User: How can a nanobody grip a site that mixes exposed hydrophobic side chains, loop backbone and many charges? The target is a bacterial ArsR family transcriptional regulator.

Target: MNSFADHMAEHRRLKMLHVLLSSNGYTTNTHALNGMTARLGYPVEMDRTRTDVAWLAEQGLVAVEDVAGLQIVTLTERGQDAANGLAQVPGVARPRAGEV

Starting nanobody: QLQLVESGGGLVQAGGSLRLSCTASGSFLHYGWFRQGPGKEREFVAYINTLTGRTYYADSVKGRFTISRDNAKNTLYLQMNSLKSEDTAVYYCAADDSRYSEETDVWGKGTRVTVSS

Predicted structure:
Amino acid sequence: MNSFADHMAEHRRLKMLHVLLSSNGYTTNTHALNGMTARLGYPVEMDRTRTDVAWLAEQGLVAVEDVAGLQIVTLTERGQDAANGLAQVPGVARPRAGEV
Amino acid sequence: QLQLVESGGGLVQAGGSLRLSCTASGSFLHYGWFRQGPGKEREFVAYINTLTGRTYYADSVKGRFTISRDNAKNTLYLQMNSLKSEDTAVYYCAADDSRYSEETDVWGKGTRVTVSS
């Protein structure tokens, strides 16, 4: 089923991986991830961002560490492959030529 | 009451062009076009992100179709060039505002495009 909401979630997740890919050490916290992804065109409430992070971790695309109540999110090697289009993961949009 | 109304569909010869329009009764973050051909599942065609202005296209239409939006008229367009028989479908306008937990898509009723050889 091709709902538009599902399609947007796939693109939002790809943008989250791209934010991590461009971050020092491929790492940031969930609040920064939410804010930076919003500026790329996909603003969502923090609960949605936390749900996406949990889902990405379940797929092995990110690792999550709780440091003093702050979720730290790090891109895995498989997450790097997905962000660059070298791996296809159902639920994450494929990067396209010309996408900047 | 949120509504999307498509127009511009019709019968066209292969190699021809059509422009579809979609007028929205409200403002949304993302607008897109989907289509459903005979005996096929509905498929993504194109979308535009209104915050960044970026556009995205399915591989099957890239280079032939152009999505755009007129902010003043709250109208979404799909310019379809070099049409092929495979483009025959009902074309649906869609809008989404995914800022909240609610998974609510708004869809038009569709406009039929038939490409003859």

Model: It has to cover the greasy surface while finding partners for the polar groups it buries. The structures and binding effects discussed here all come from computational prediction, not measurement. Numbering runs sequentially along each chain and follows no antibody scheme.

User: What does Arg54Phe/Asp96Asn do to the nanobody?

Model: It comes out far ahead in the prediction and becomes the best design so far. Binder Arg54 sits near the target's like-charged Lys15, whereas Phe54 lies against target Arg96 and Glu99. Binder residue 96 stays on target Phe4 and trades Met8 for Ala5. Less repulsion and less buried charge may both help, but their shares cannot be separated.

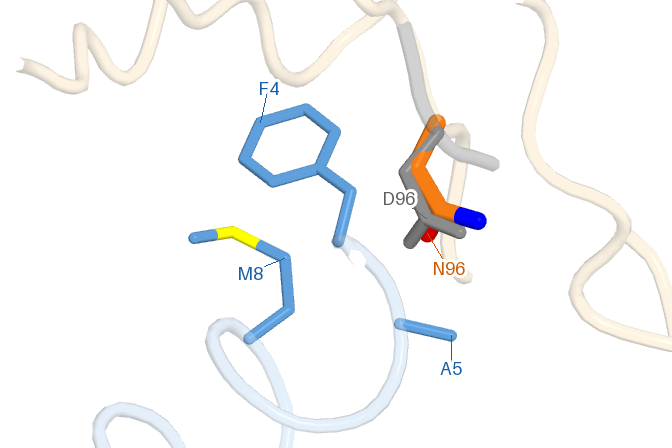
Asp96Asn, with the old side chain gray, the new one orange and target Phe4, Ala5 and Met8 blue. These views use one predicted model apiece and draw its polar contacts as dashes; the description keeps to bonds found in a majority of the models.

User: With those carried forward, what about Glu103Trp?

Model: It is predicted to be strongly deleterious. Glu103 forms salt bridges with target Arg12 and Arg48, which tryptophan cannot do. That may be why the variant has no reliable placement on the target.

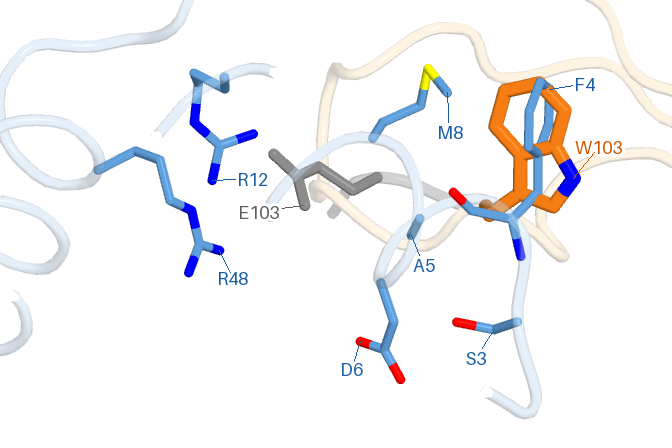
Glu103Trp laid onto the earlier pose, near target Ala5, Arg12 and Arg48.

User: And Tyr56Gln?

Model: This falls far behind in the prediction. Tyr56 rests against target His11 and Arg96 and hydrogen-bonds to the backbone of Arg94. Glutamine offers only a hydrogen bond to His11, apparently a poor substitute for the ring and its hydroxyl.

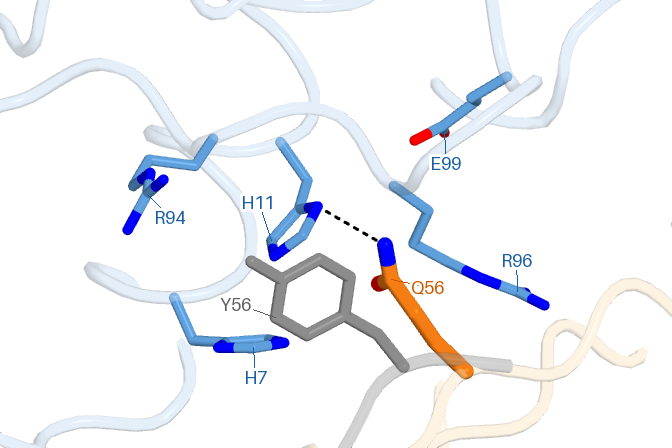
Tyr56Gln beside target His11, Arg94 and Arg96.

User: How does Thr55Asp/Ala94Phe fare?

Model: The prediction is strongly deleterious, with no dependable binding pose. Binder Thr55 bonds to target Arg96 through its backbone, and binder Ala94 touches target Phe4. A large ring could crowd Phe4, though the added charge may also matter.

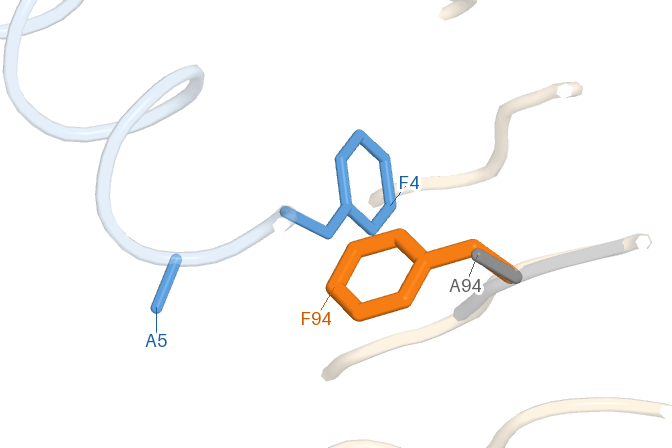
Ala94Phe laid onto the earlier pose, beside target Phe4 and Ala5.

User: What about Tyr47Thr/Ser98Lys?

Model: The pair comes out behind in the prediction. Thr47 still touches target Phe4 and Met8 but loses tyrosine's contact with His11 and Tyr42, including the hydrogen bond to Tyr42. Lys98 only grazes the target, where serine bonds to the Pro43 backbone. Either loss could contribute.

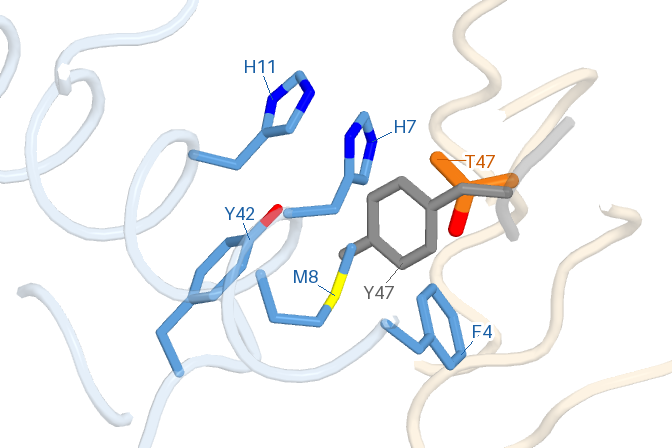
Tyr47Thr among target Phe4, Met8, His11 and Tyr42.

User: And Leu29Tyr/Tyr56His?

Model: A large deleterious effect is predicted. Either residue at position 29 meets target Pro43. His56 keeps target His11 but loses Arg96 and the bond to the Arg94 backbone. The resemblance to Tyr56Gln points to position 56, without clearing Leu29Tyr.

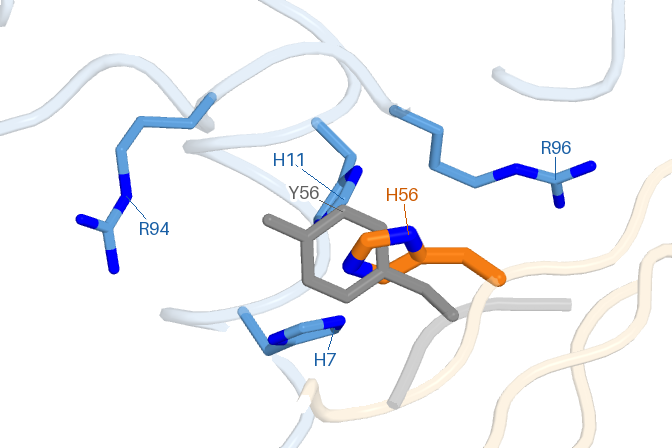
Tyr56His near target His11, Arg94 and Arg96.

User: What happens with Tyr31Thr/Asp105Pro?

Model: The prediction puts it far behind and cannot settle on a pose. Tyr31 merely brushes target Phe4, but Asp105 hydrogen-bonds to the backbone of Phe4 and Ala5. Aspartate suits the exposed amide groups at the start of a helix, and proline's side chain cannot accept those bonds, which may explain part of the drop.

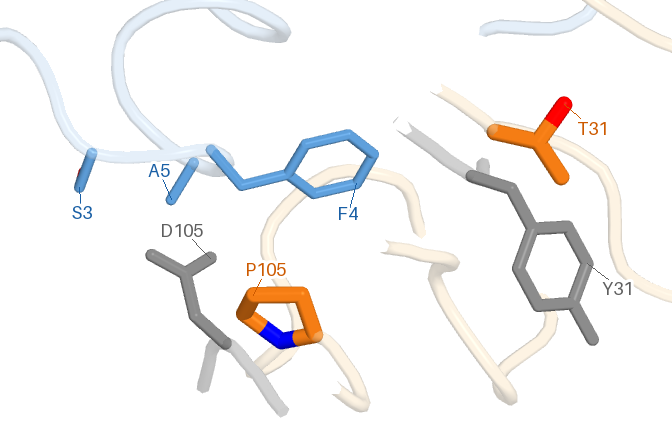
Asp105Pro and Tyr31Thr with target Ser3, Phe4 and Ala5.

User: How about His30Tyr/Phe54Tyr?

Model: This is predicted to be beneficial, and both replacements enter the best design so far. Tyr30 keeps histidine's contacts with target Phe4, Met8 and Tyr42 and adds a hydrogen bond to the Gly41 backbone. Tyr54 stays against target Arg96 and Glu99 and gains a hydrogen bond to Glu99. Adding polar contacts while keeping ring packing plausibly explains the joint gain.

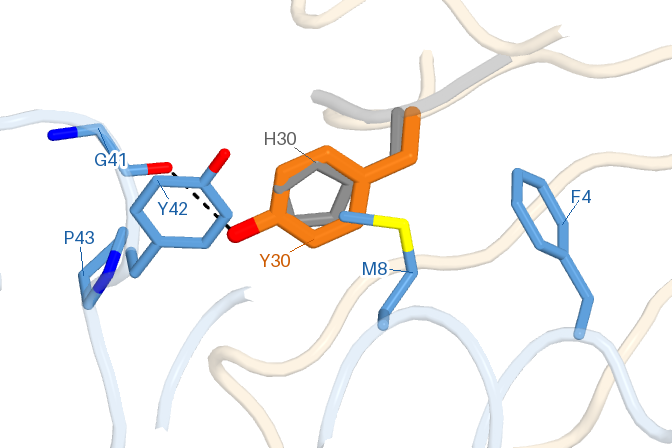
His30Tyr among target Phe4, Met8, Gly41 and Tyr42.

User: What does Tyr31Trp/Tyr54Trp do?

Model: It lands far behind in the prediction. Position 31 still hardly reaches target Phe4. Trp54 keeps target Arg96 but loses both packing and hydrogen bonding with Glu99, a possible cause alongside the extra bulk at 31.

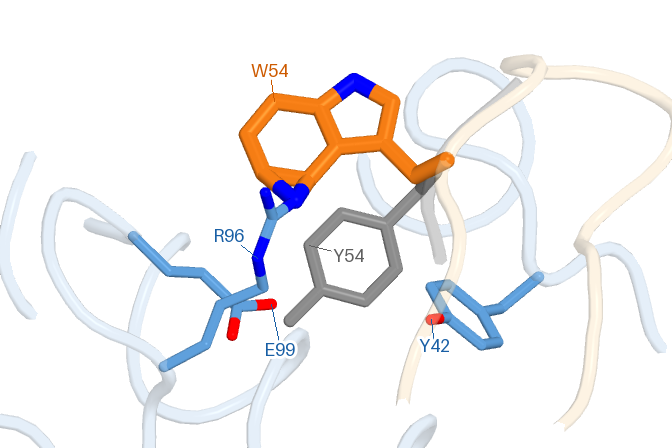
Tyr54Trp near target Tyr42, Arg96 and Glu99.

User: And Leu29Ile?

Model: It is predicted to be about neutral, so leucine stays. Both isomers lie against target Pro43, suggesting that this contact tolerates a shift in branching.

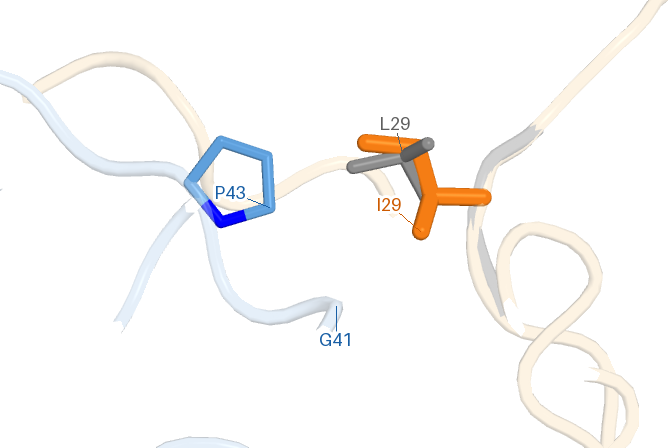
Leu29Ile beside target Gly41 and Pro43.

User: What about Tyr54Ile/Asn96Leu?

Model: Together they are predicted to be strongly deleterious. Ile54 gives up target Arg96 and Glu99 and only skims Leu40 and Gly41, while binder Leu51 loses target Gly41 and Pro43. Leu96 adds contact with target Met8, and binder Asp59 gains a salt bridge to target Arg96, but these apparently fail to compensate.

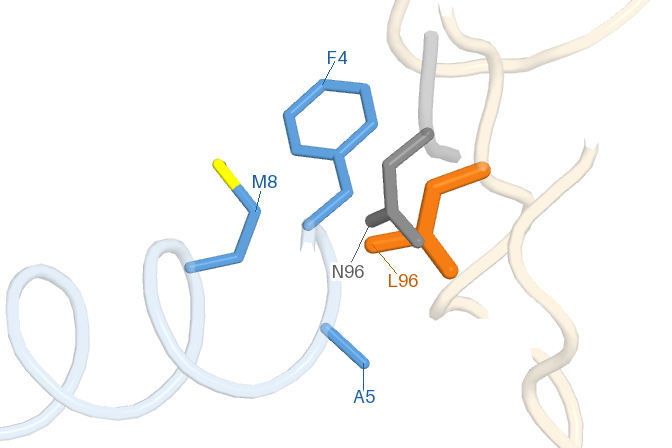
Asn96Leu with target Phe4, Ala5 and Met8.

User: How does Tyr30Trp compare?

Model: It comes out behind in the prediction. Tryptophan retains the contacts with target Phe4, Met8, Tyr42 and the Gly41 backbone, so these do not explain the result. Binder Ser98 loses its bond to target Pro43, but whether that matters is unclear.

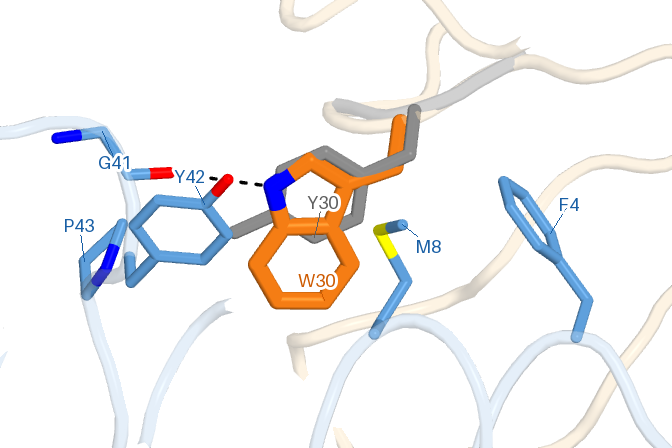
Tyr30Trp among target Phe4, Met8, Gly41 and Tyr42.

User: And Asn49Thr?

Model: It comes out ahead in the prediction and joins the best design so far. Asparagine's hydrogen bond to the target's Gly41 backbone gives way to threonine packing against Tyr42. Binder Tyr47 also settles against Tyr42, and binder Thr52 touches target Leu40 and bonds to its backbone. This fit seems to outweigh the losses, which include hydrogen bonds from binder Tyr30 and Ser98.

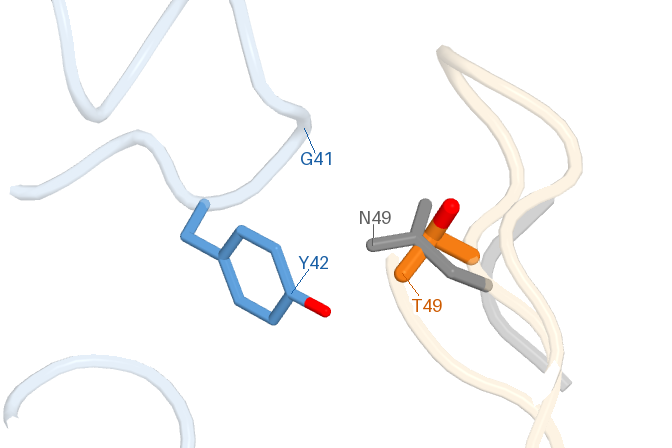
Asn49Thr beside target Gly41 and Tyr42.

User: What happens with Tyr30Leu/Gly32Val?

Model: The variant trails far behind in the prediction, and its placement is uncertain. Leucine removes the ring that covers target Phe4, Met8 and Tyr42, while valine adds bulk where Gly32 just approaches Phe4. Either could spoil the fit.

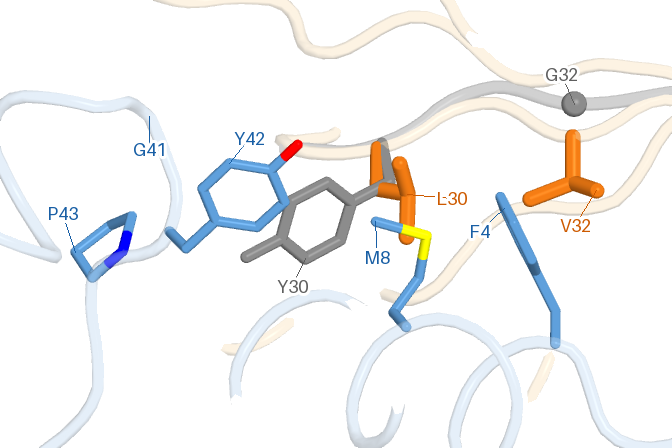
Tyr30Leu and Gly32Val laid onto the earlier pose, near target Phe4, Met8 and Tyr42.

User: How about Tyr54Trp/Ser98Trp?

Model: It is predicted to be strongly deleterious, and no trustworthy pose emerges. In the best design so far, Tyr54 lies against target Lys15, Arg96 and Glu99 and hydrogen-bonds to Lys15 and Glu99, while Ser98 makes little contact. Both variants containing Trp54 fare poorly, although neither isolates it.

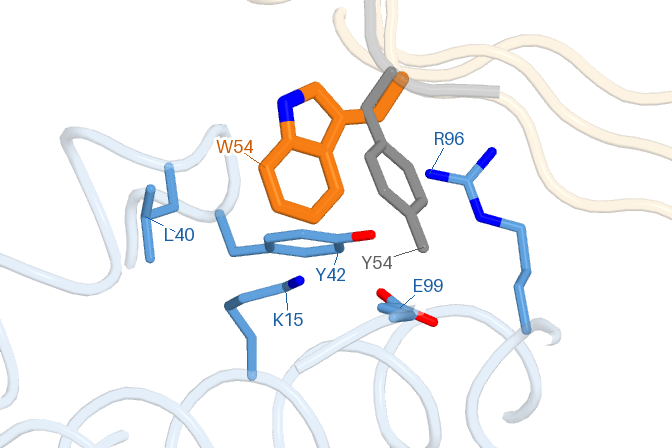
Tyr54Trp with target Lys15, Arg96 and Glu99.

User: And Tyr54Pro?

Model: The prediction places it far behind, without a convincing pose. Proline lacks the reach and the hydroxyl to bridge target Lys15 and Glu99, and it may also distort the binder's backbone.

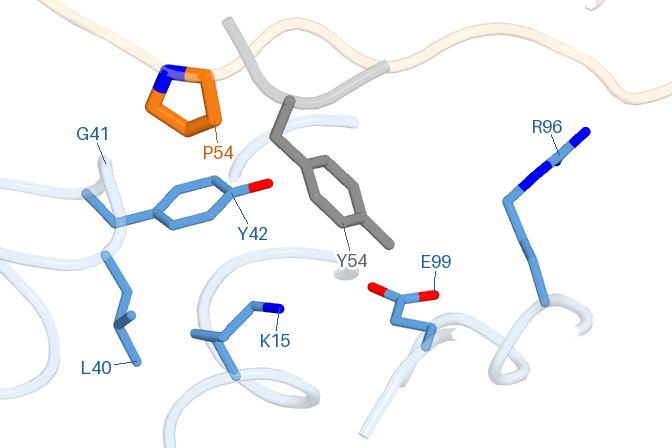
Tyr54Pro near target Lys15, Arg96 and Glu99.

User: Which design is best overall?

Model: The one carrying His30Tyr/Asn49Thr/Arg54Tyr/Asp96Asn is predicted to be far ahead of the start, with a confidently modelled interface.

Final nanobody: QLQLVESGGGLVQAGGSLRLSCTASGSFLYYGWFRQGPGKEREFVAYITTLTGYTYYADSVKGRFTISRDNAKNTLYLQMNSLKSEDTAVYYCAANDSRYSEETDVWGKGTRVTVSS

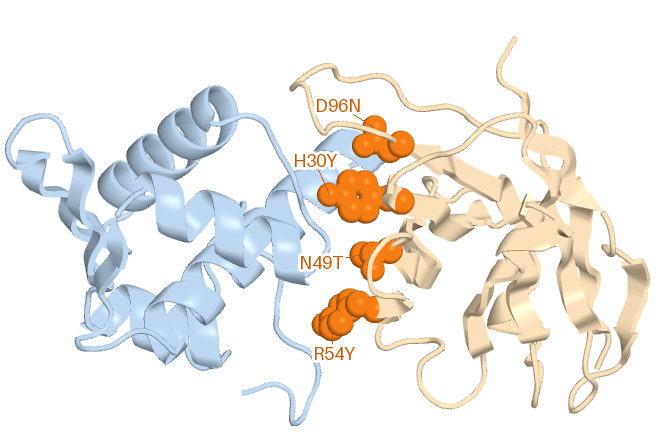
The final complex, with the target pale blue, the binder pale orange and side chains that differ from the start as orange spheres.

User: What does this target want from a binder?

Model: The predictions favor aromatic cover for target Phe4, Met8 and Tyr42, supplied by binder Tyr30 and Tyr47, with compact Thr49 against Tyr42. They also favor tyrosines at binder positions 54 and 56, where rings can lie along target Arg96 while hydroxyls find polar partners.

At the start of the target's first helix, the preferred binder has Asp105 to bond with the backbone and neutral Asn96 against Phe4 and Ala5. It also keeps Glu103, although that residue's earlier salt bridges are absent from the final model. Position 29 accepts leucine or isoleucine against target Pro43.

The predictions argue against shrinking the binder's tyrosines at 54 and 56, and against tryptophan at 30 or 103. With less certainty, because the replacements come in pairs, they disfavor arginine or tryptophan at 54, loss of the ring at 30 or 47, proline at 105, and added bulk at binder Gly32 or Ala94, where target Phe4 appears to need room.